A proline on a loop of aspartate 1-decarboxylase, flanked by a histidine and a glycine, marks the site addressed by this 63-residue, three-helix minibinder. The structures and binding outcomes described here are all computed, with no measured affinities behind them.

Target sequence: MLRTMMKSKIHRATVTHADLHYVGSVTVDQDLLDAADLLEGEQVCIVDIDNGARLETYVIAGERGSGVIGINGAAAHLVHPGDLVILIAYGMMNEQEIAEYDPKVVFVDERNRPVELGSDPAHAPEGSGLTSPRSLTFA

Starting binder: MTREEFKELVKESPYPSEEALDFAYRAWRTMREIRRLGGENTEELEAEAAELTRQRREALARA

A model of the two together, with the target as the first chain:
């Protein structure tokens, strides 16, 4: 049985470009793609933290080390340069792949350079401003 | 990061006015401060970020 599983996340990156005149896609620094195990053409969900917008598109590789997060096409009406976004990718995995694959969760600095790599989708890095749902108690 | 460093970061989609850029930078900075504080006692900052985002939208419309 195939299950749809979160495989990659780039957490709270800053949008650097938003342009209506391009084919709908997201351009992502190749260093981030490498860290997140994302291939050019792979589908991602983008969540804009500033306004709550959600959209789906595909990835285009951007210049390595540039820090680029470029929102291309009509999505640029919703997402502005400077917004914080989360990029999430899902994969269809069988039981063996689920057992063997470690999800890639990438955390970035203010210039979109990778600073931490995790595999737990519920992890909240120190100083991140997030609370792990694993820390919830029912008392 | 300074305002000039932020302007460099987003230079490929530059804001059409210094006013719009200023609201965008202040919104970005405020959103990052909310992150740093972990959401603890951030109600005033969250309101500020929402207002700055609204002012950014108005400044973009004037340009």
């Amino acid at each position: 049985m195939l299950r749809t599983m979160m495989k990659s996340k780039i957490h709270r990156a800053t949008v650097t470009h938003a342009d209506l005149h391009y084919v709908g896609s997201v351009t992502v620094d190749q260093d981030l793609l490498d860290a997140a195990d994302l291939l050019e053409g792979e589908q991602v969900c983008i969540v804009d933290i500033d306004n709550g917008a959600r959209l789906e598109t595909y990835v285009i590789a951007g210049e390595r080390g540039s820090g680029v997060i470029g929102i291309n096409g009509a999505a640029a009406h919703l997402v502005h340069p400077g917004d914080l976004v989360i990029l999430i990718a899902y994969g269809m995995m069988n039981e063996q792949e689920i057992a063997e694959y470690d999800p890639k969760v990438v955390f970035v600095d203010e210039r979109n350079r990778p600073v931490e790599l995790g595999s737990d989708p519920a992890h909240a890095p120190e100083g991140s401003g997030l609370t792990s749902p694993r820390s919830l108690t029912f008392a | 990061m300074t305002r000039e460093e932020f302007k460099e970061l987003v230079k490929e989609s530059p804001y059409p006015s210094e006013e719009a850029l200023d609201f965008a930078y202040r919104a970005w900075r405020t959103m990052r401060e909310i992150r740093r504080l972990g959401g603890e006692n951030t109600e005033e900052l969250e309101a500020e970020a929402a207002e700055l985002t609204r002012q950014r939208r108005e400044a973009l419309a004037r340009a």

That proline is the target's Pro81, and the binder's Val10 and Tyr15 rest against it. Nearby target strands carry Arg12, Thr14, His17 and Asp83, while other loops contribute Ile49, Asp50, Glu110 and Arg111. Each mutant is made from and compared with the parent, meaning the best design so far.

## Glutamine at 5

Is binding lost with glutamine in place of the binder's Glu5? Yes, predicted binding declines.

Glu5, on the first helix, forms a salt bridge with the target's Arg111. Glutamine has nearly the same shape but no charge, and the mutant cannot be placed reliably on the target, which suggests that the charge matters. Glu5 stays.

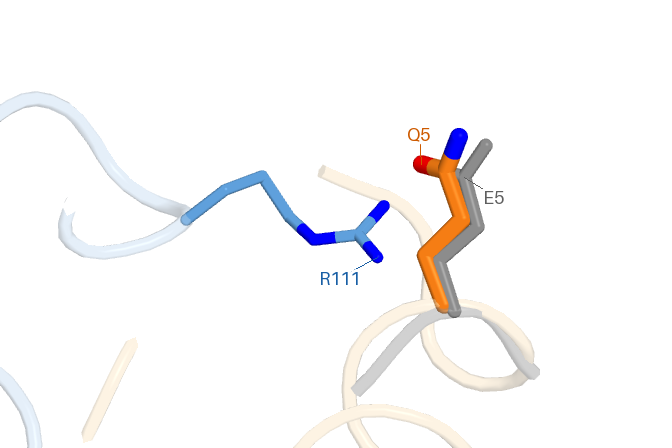
Glutamine (orange) in place of the binder's Glu5 (gray), with the target's Arg111 (blue). Dashes in these pictures mark polar contacts in a single prediction; some don't hold up in repeat predictions, and the text doesn't count them.

## Glycine at 12

Would a mutant with glycine in place of Glu12 bind less well than the parent? No, it is predicted to bind better.

Glu12, in the loop after the first helix, leans on the target's His17. Glycine only grazes that residue and neighboring Thr16, so the contacts do not explain the gain; perhaps a more flexible loop settles more easily. This mutant becomes the parent.

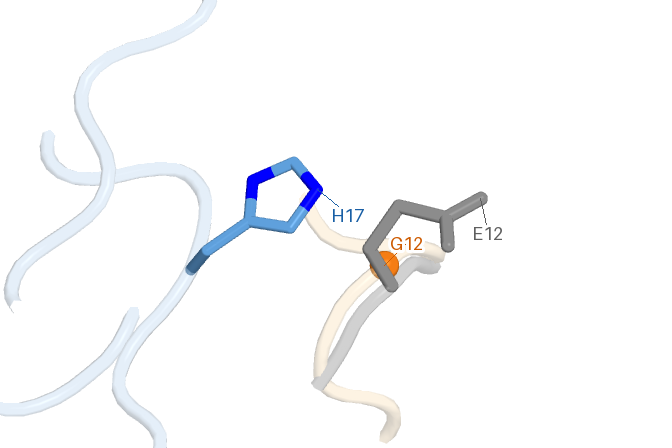
Glycine in place of Glu12, with the target's His17.

## Lysine at 1, asparagine at 10

What would you expect from lysine in place of Met1 together with asparagine in place of Val10? Expect much weaker binding.

Met1, at the binder's tip, touches the target's Glu110 and hydrogen-bonds to it through the backbone. Val10, on the first helix, gives the target's Pro81 a nonpolar partner. The mutant has no dependable bound structure. A polar amide may suit the proline ring poorly, but either change could be responsible, and neither is kept.

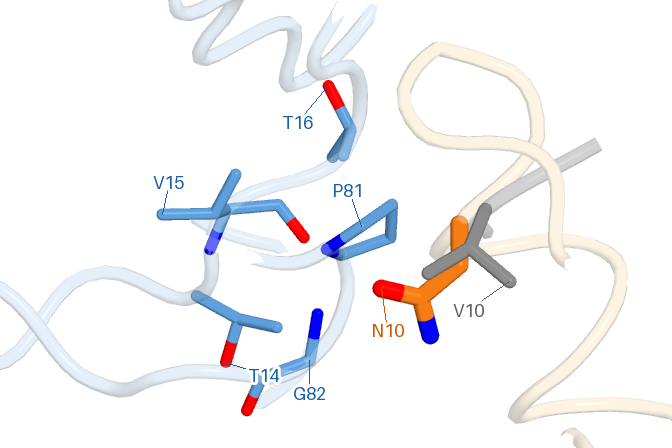
Asparagine in place of Val10, overlaid on the parent's pose, with the target's Thr14, Thr16, Pro81 and Gly82.

## Tryptophan at 15, aspartate at 35

How would tryptophan in place of Tyr15 and aspartate in place of Arg35 alter the interaction? They are predicted to weaken it greatly.

Tyr15, in the loop after the first helix, lies against the target's Pro81 and hydrogen-bonds to its backbone. Arg35, on the second helix, meets the target's Arg12. Tryptophan is bulkier than tyrosine and lacks its hydroxyl, while aspartate has far less reach than arginine. No clear binding arrangement emerges, and the two effects cannot be separated. The parent stands.

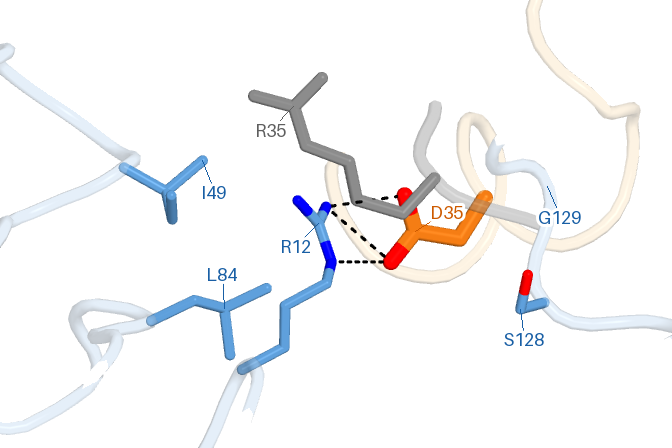
Aspartate in place of Arg35, with the target's Arg12, Ile49, Leu84, Ser128 and Gly129.

## Leucine at 24

Is binding lost with leucine in place of Ala24? Yes, predicted binding falls sharply.

Ala24, on the second helix, makes no lasting contact with the target, yet with leucine the binder's placement becomes uncertain. Lost contacts cannot account for this. The larger side chain may crowd the binder's own fold or its interface residues. Alanine stays.

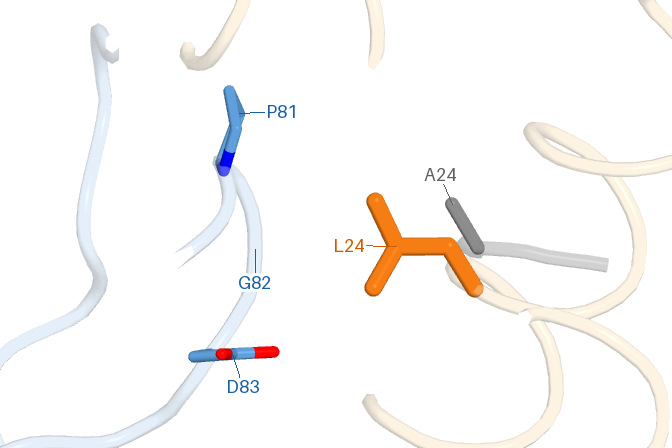
Leucine in place of Ala24, with the target's Pro81, Gly82 and Asp83.

## Glutamate at 35, aspartate at 57

Would a mutant with glutamate in place of Arg35 and aspartate in place of Arg57 bind less well than the parent? No, it is expected to bind better.

Glu35 lies against the target's Arg12 as the arginine did, but now the charges are opposite. On the third helix, Asp57 brushes the target's His80, where Arg57 had no regular partner. The binder's Arg32 meanwhile loses a salt bridge to the target's Glu110. Better charge matching at Arg12 is a plausible reason for the gain, although neither change is tried alone. Both carry forward.

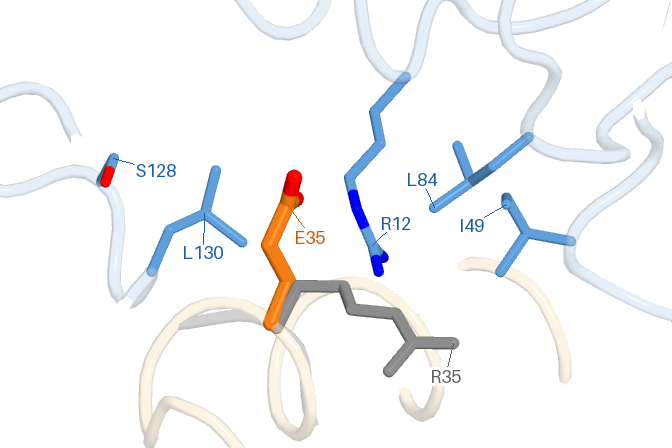
Glutamate in place of Arg35, with the target's Arg12, Ile49, Leu84, Ser128 and Leu130.

## Phenylalanine at 9

What would you expect from phenylalanine in place of Leu9? Expect roughly unchanged binding.

Leu9, on the first helix, covers the target's Thr14 and Thr16. The aromatic ring keeps both contacts and also reaches the target's Arg111 and Asn112. Touching these polar side chains apparently brings no net benefit, and the parent keeps leucine.

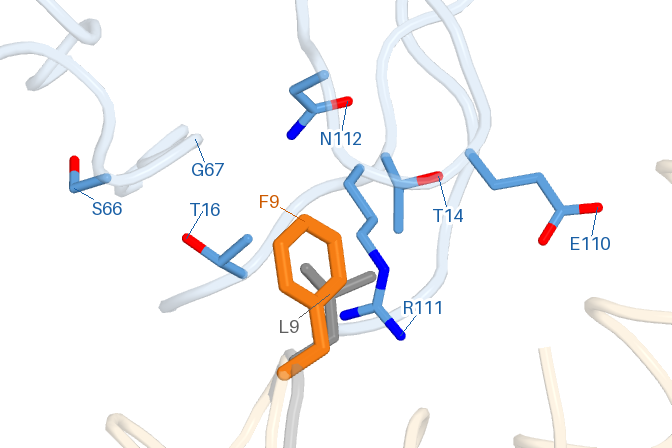
Phenylalanine in place of Leu9, with target residues including Thr14, Thr16, Arg111 and Asn112.

## Tryptophan at 31

How would tryptophan in place of Met31 alter the interaction? It is predicted to strengthen it.

Met31, on the second helix, sits against the target's Ile49 and Asp50. Tryptophan holds on to both and extends to the target's Leu84, though the binder's Trp28 loses touch with the target's Gly82. The broad indole ring probably covers the nonpolar isoleucine and leucine more fully. This mutant is the new parent.

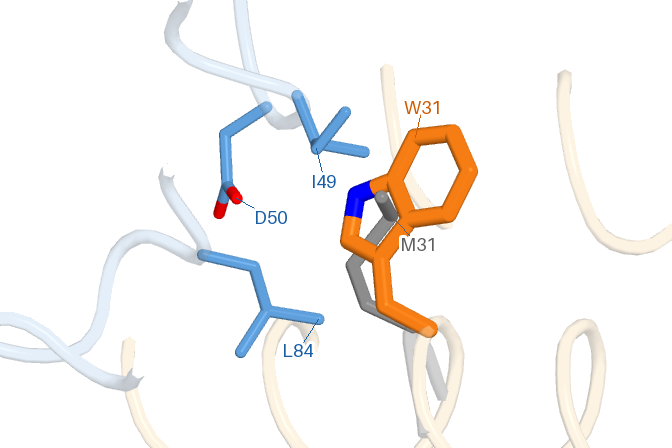
Tryptophan in place of Met31, with the target's Ile49, Asp50 and Leu84.

## Valine at 56, histidine at 57

Is binding lost with valine in place of Arg56 and histidine in place of Asp57? Yes, modelled binding drops steeply.

From the third helix, Arg56 lies along the target's His80 and forms a salt bridge with its Asp83, whereas Asp57 only skims His80. The mutant finds no convincing position on the target. Short, neutral valine cannot make the bridge and is the likelier cause, though histidine may contribute. Both changes are dropped.

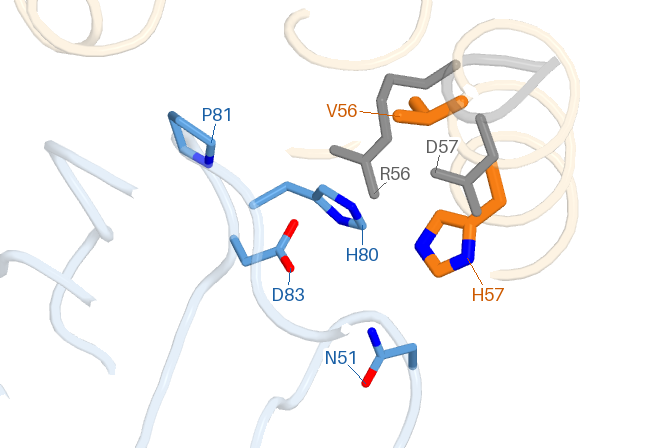
Valine and histidine in place of Arg56 and Asp57, with the target's Asn51, His80, Pro81 and Asp83.

## Phenylalanine at 15

Would a mutant with phenylalanine in place of Tyr15 bind less well than the parent? Yes, less well, according to the prediction.

Only a hydroxyl is removed. The ring still rests on the target's Pro81, but the hydrogen bond to that residue's backbone disappears. A new backbone hydrogen bond between the binder's Glu35 and the target's Gly129 does not appear to compensate. The hydroxyl seems useful, and tyrosine stays.

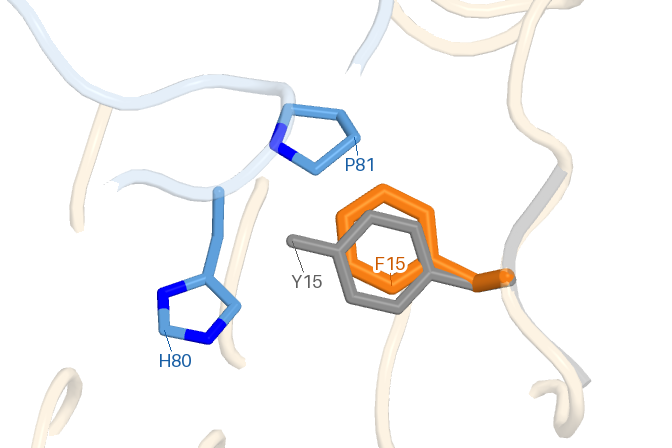
Phenylalanine in place of Tyr15, with the target's His80 and Pro81.

## Threonine at 38

What would you expect from threonine in place of Gly38? Expect far weaker binding.

Gly38, in the loop after the second helix, has no consistent target contact. Threonine touches the target's Gly129, and their backbones share a hydrogen bond. The binder's Trp28 also regains the target's Gly82, and Trp31 hydrogen-bonds to the target's Asp50. These added contacts leave the decline unexplained. The turn may need a backbone shape that glycine adopts easily and branched threonine resists. Glycine stays.

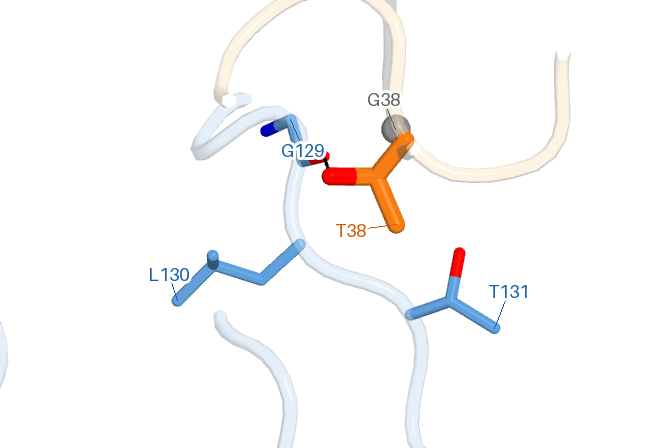
Threonine in place of Gly38, with the target's Gly129, Leu130 and Thr131.

## Leucine at 36, tyrosine at 38

How would leucine in place of Arg36 and tyrosine in place of Gly38 alter the interaction? They would weaken it severely, the computation indicates.

Neither Arg36, on the second helix, nor Gly38 regularly touches the target, yet the mutant yields no trustworthy complex. A strained turn would fit both this result and the threonine mutant, although an effect of leucine cannot be excluded. The parent is unchanged.

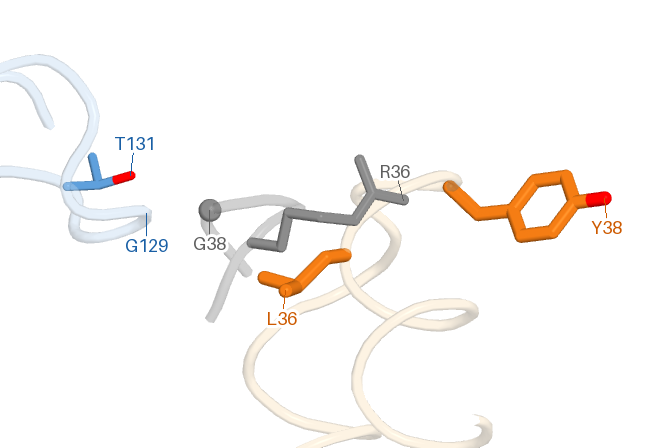
Leucine and tyrosine in place of Arg36 and Gly38, overlaid on the parent's pose, with the target's Gly129 and Thr131.

## Phenylalanine at 13

Is binding lost with phenylalanine in place of Ser13? Yes, predicted binding declines greatly.

Ser13, in the loop after the first helix, nestles against the target's His17 and hydrogen-bonds to the backbone of its Ala18. A phenyl ring cannot make that bond and probably needs more room than is available. How this mutant would sit on the target is unresolved, and serine stays.

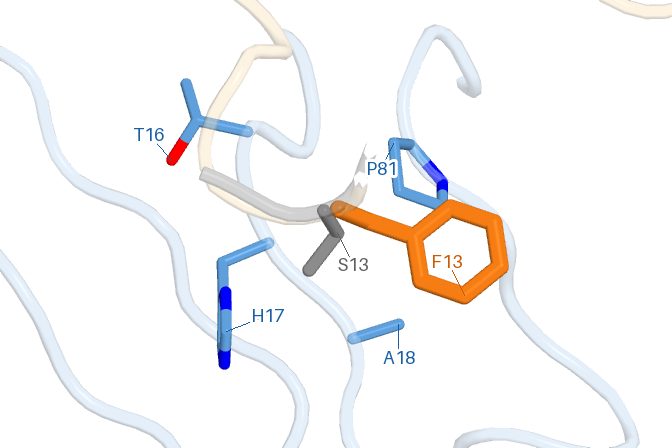
Phenylalanine in place of Ser13, with the target's Thr16, His17, Ala18 and Pro81.

## Asparagine at 13

Would a mutant with asparagine in place of Ser13 bind less well than the parent? Yes, it is expected to bind far less well.

Asparagine preserves the hydrogen bond to the target's Ala18 backbone, but leans on the target's Ala18 and Pro81 instead of His17. Farther away, the binder's Trp31 loses the target's Leu84, while Glu35 gains a backbone hydrogen bond with the target's Gly129. Taken with the phenylalanine result, this suggests that position 13 must be small even when the hydrogen bond survives. Serine is kept.

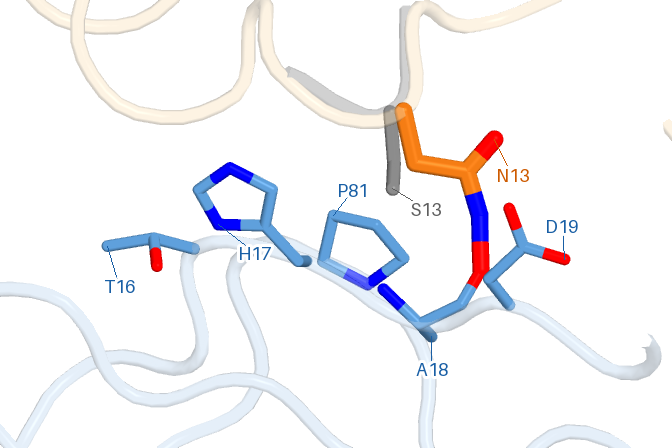
Asparagine in place of Ser13, with the target's Thr16, His17, Ala18, Asp19 and Pro81.

## Leucine at 6

What would you expect from leucine in place of Phe6? Expect a large loss of binding.

Phe6, on the first helix, lies over the target's Gly82. Leucine makes only glancing contact with that glycine and the target's Thr14. Having no side chain, glycine leaves its backbone exposed, and a flat ring probably covers it better than shorter, branched leucine can. Phe6 stays.

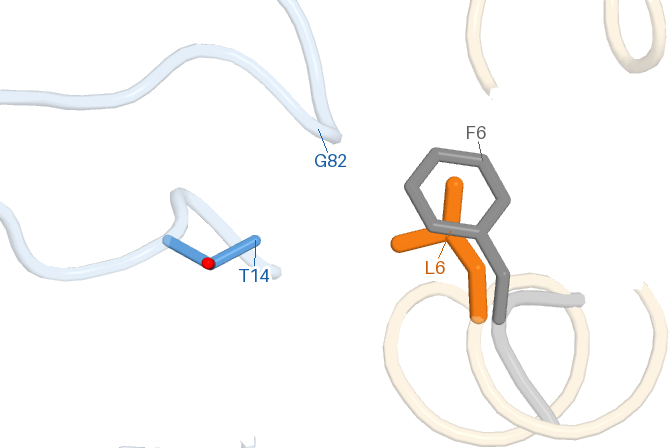
Leucine in place of Phe6, with the target's Thr14 and Gly82.

## Phenylalanine at 9, alongside Trp31

How would phenylalanine in place of Leu9 alter the interaction now that the parent carries Trp31? It is predicted to weaken it.

As before, the ring keeps leucine's contacts with the target's Thr14 and Thr16 and adds Arg111 and Asn112. Those contacts do not reveal why a change that is neutral alongside Met31 is costly here. The larger side chain helps in neither setting, and leucine stays.

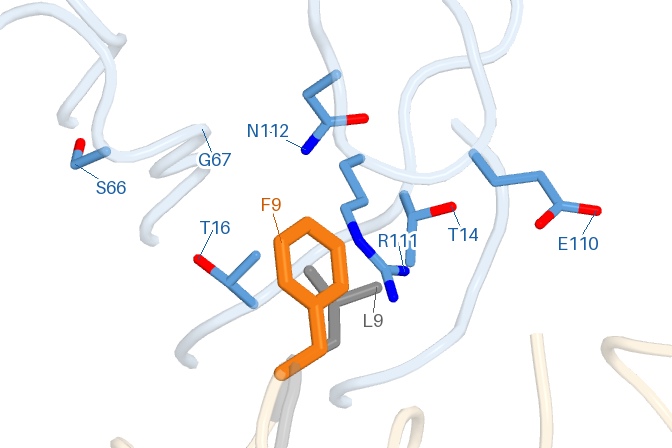
Phenylalanine in place of Leu9, with target residues including Thr14, Thr16, Glu110, Arg111 and Asn112.

## Asparagine at 15

Is binding lost with asparagine in place of Tyr15? Yes, computed binding falls a long way.

Asparagine has no stable contact with the target, so both the ring contact and the hydrogen bond at Pro81 are gone. The binder's Ser13 also leaves the target's His17, while its Pro14 and Leu60 now meet the target's Asp19 and His80, hinting at a shifted fit. Since phenylalanine costs less, both the ring and the hydroxyl of tyrosine appear to contribute. Tyrosine is retained.

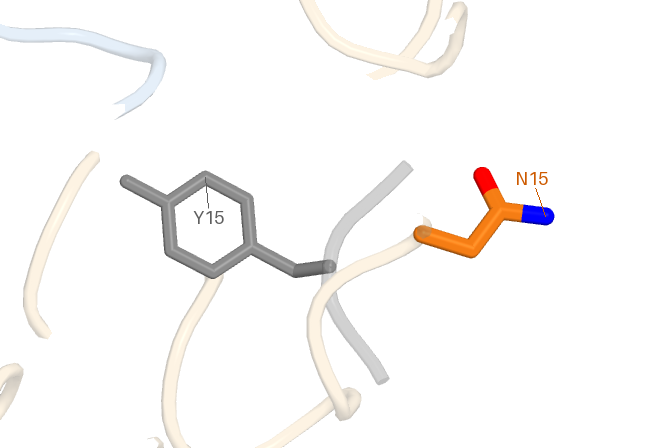
Asparagine in place of Tyr15, with the parent overlaid on the mutant's pose and no target residue near enough to draw.

## What the predictions favor

The best design overall has glycine in place of Glu12, tryptophan in place of Met31, glutamate in place of Arg35 and aspartate in place of Arg57. It is predicted to bind far better than the starting binder, and its interface is modelled with confidence.

Final binder: MTREEFKELVKGSPYPSEEALDFAYRAWRTWREIERLGGENTEELEAEAAELTRQRDEALARA

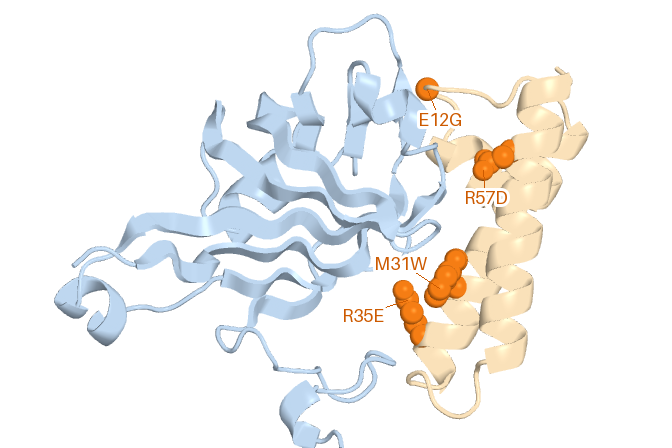
The whole final complex, with the target in pale blue, the binder in pale orange and the side chains that differ from the start as orange spheres.

Around the target's Pro81 and Gly82, the predictions favor close nonpolar cover: an aromatic ring at binder position 6, valine at 10, and a tyrosine at 15 that also hydrogen-bonds to the proline's backbone. Along the target's stretch from Thr14 to Ala18, they favor leucine at 9, glycine at 12 and a small hydrogen-bonding serine at 13. Extra bulk is welcome at 31, where tryptophan spans the target's Ile49, Asp50 and Leu84. The binder's Trp28 hydrogen-bonds to the target's Thr14 and, like Met1, touches its Glu110, though neither binder residue is changed on its own.

The target's charged residues appear to want opposite charges. In the final model, the binder's Glu5, Glu35 and Arg56 form salt bridges with the target's Arg111, Arg12 and Asp83, respectively. The cases for Val10, Glu35 and Arg56 rest on paired changes and are less certain.

The predictions argue against removing the charge at binder position 5, losing the ring at 6, losing the ring or hydroxyl at 15, and enlarging 9 or 13. They also favor keeping Ala24 and Gly38 small, even though neither holds the target directly.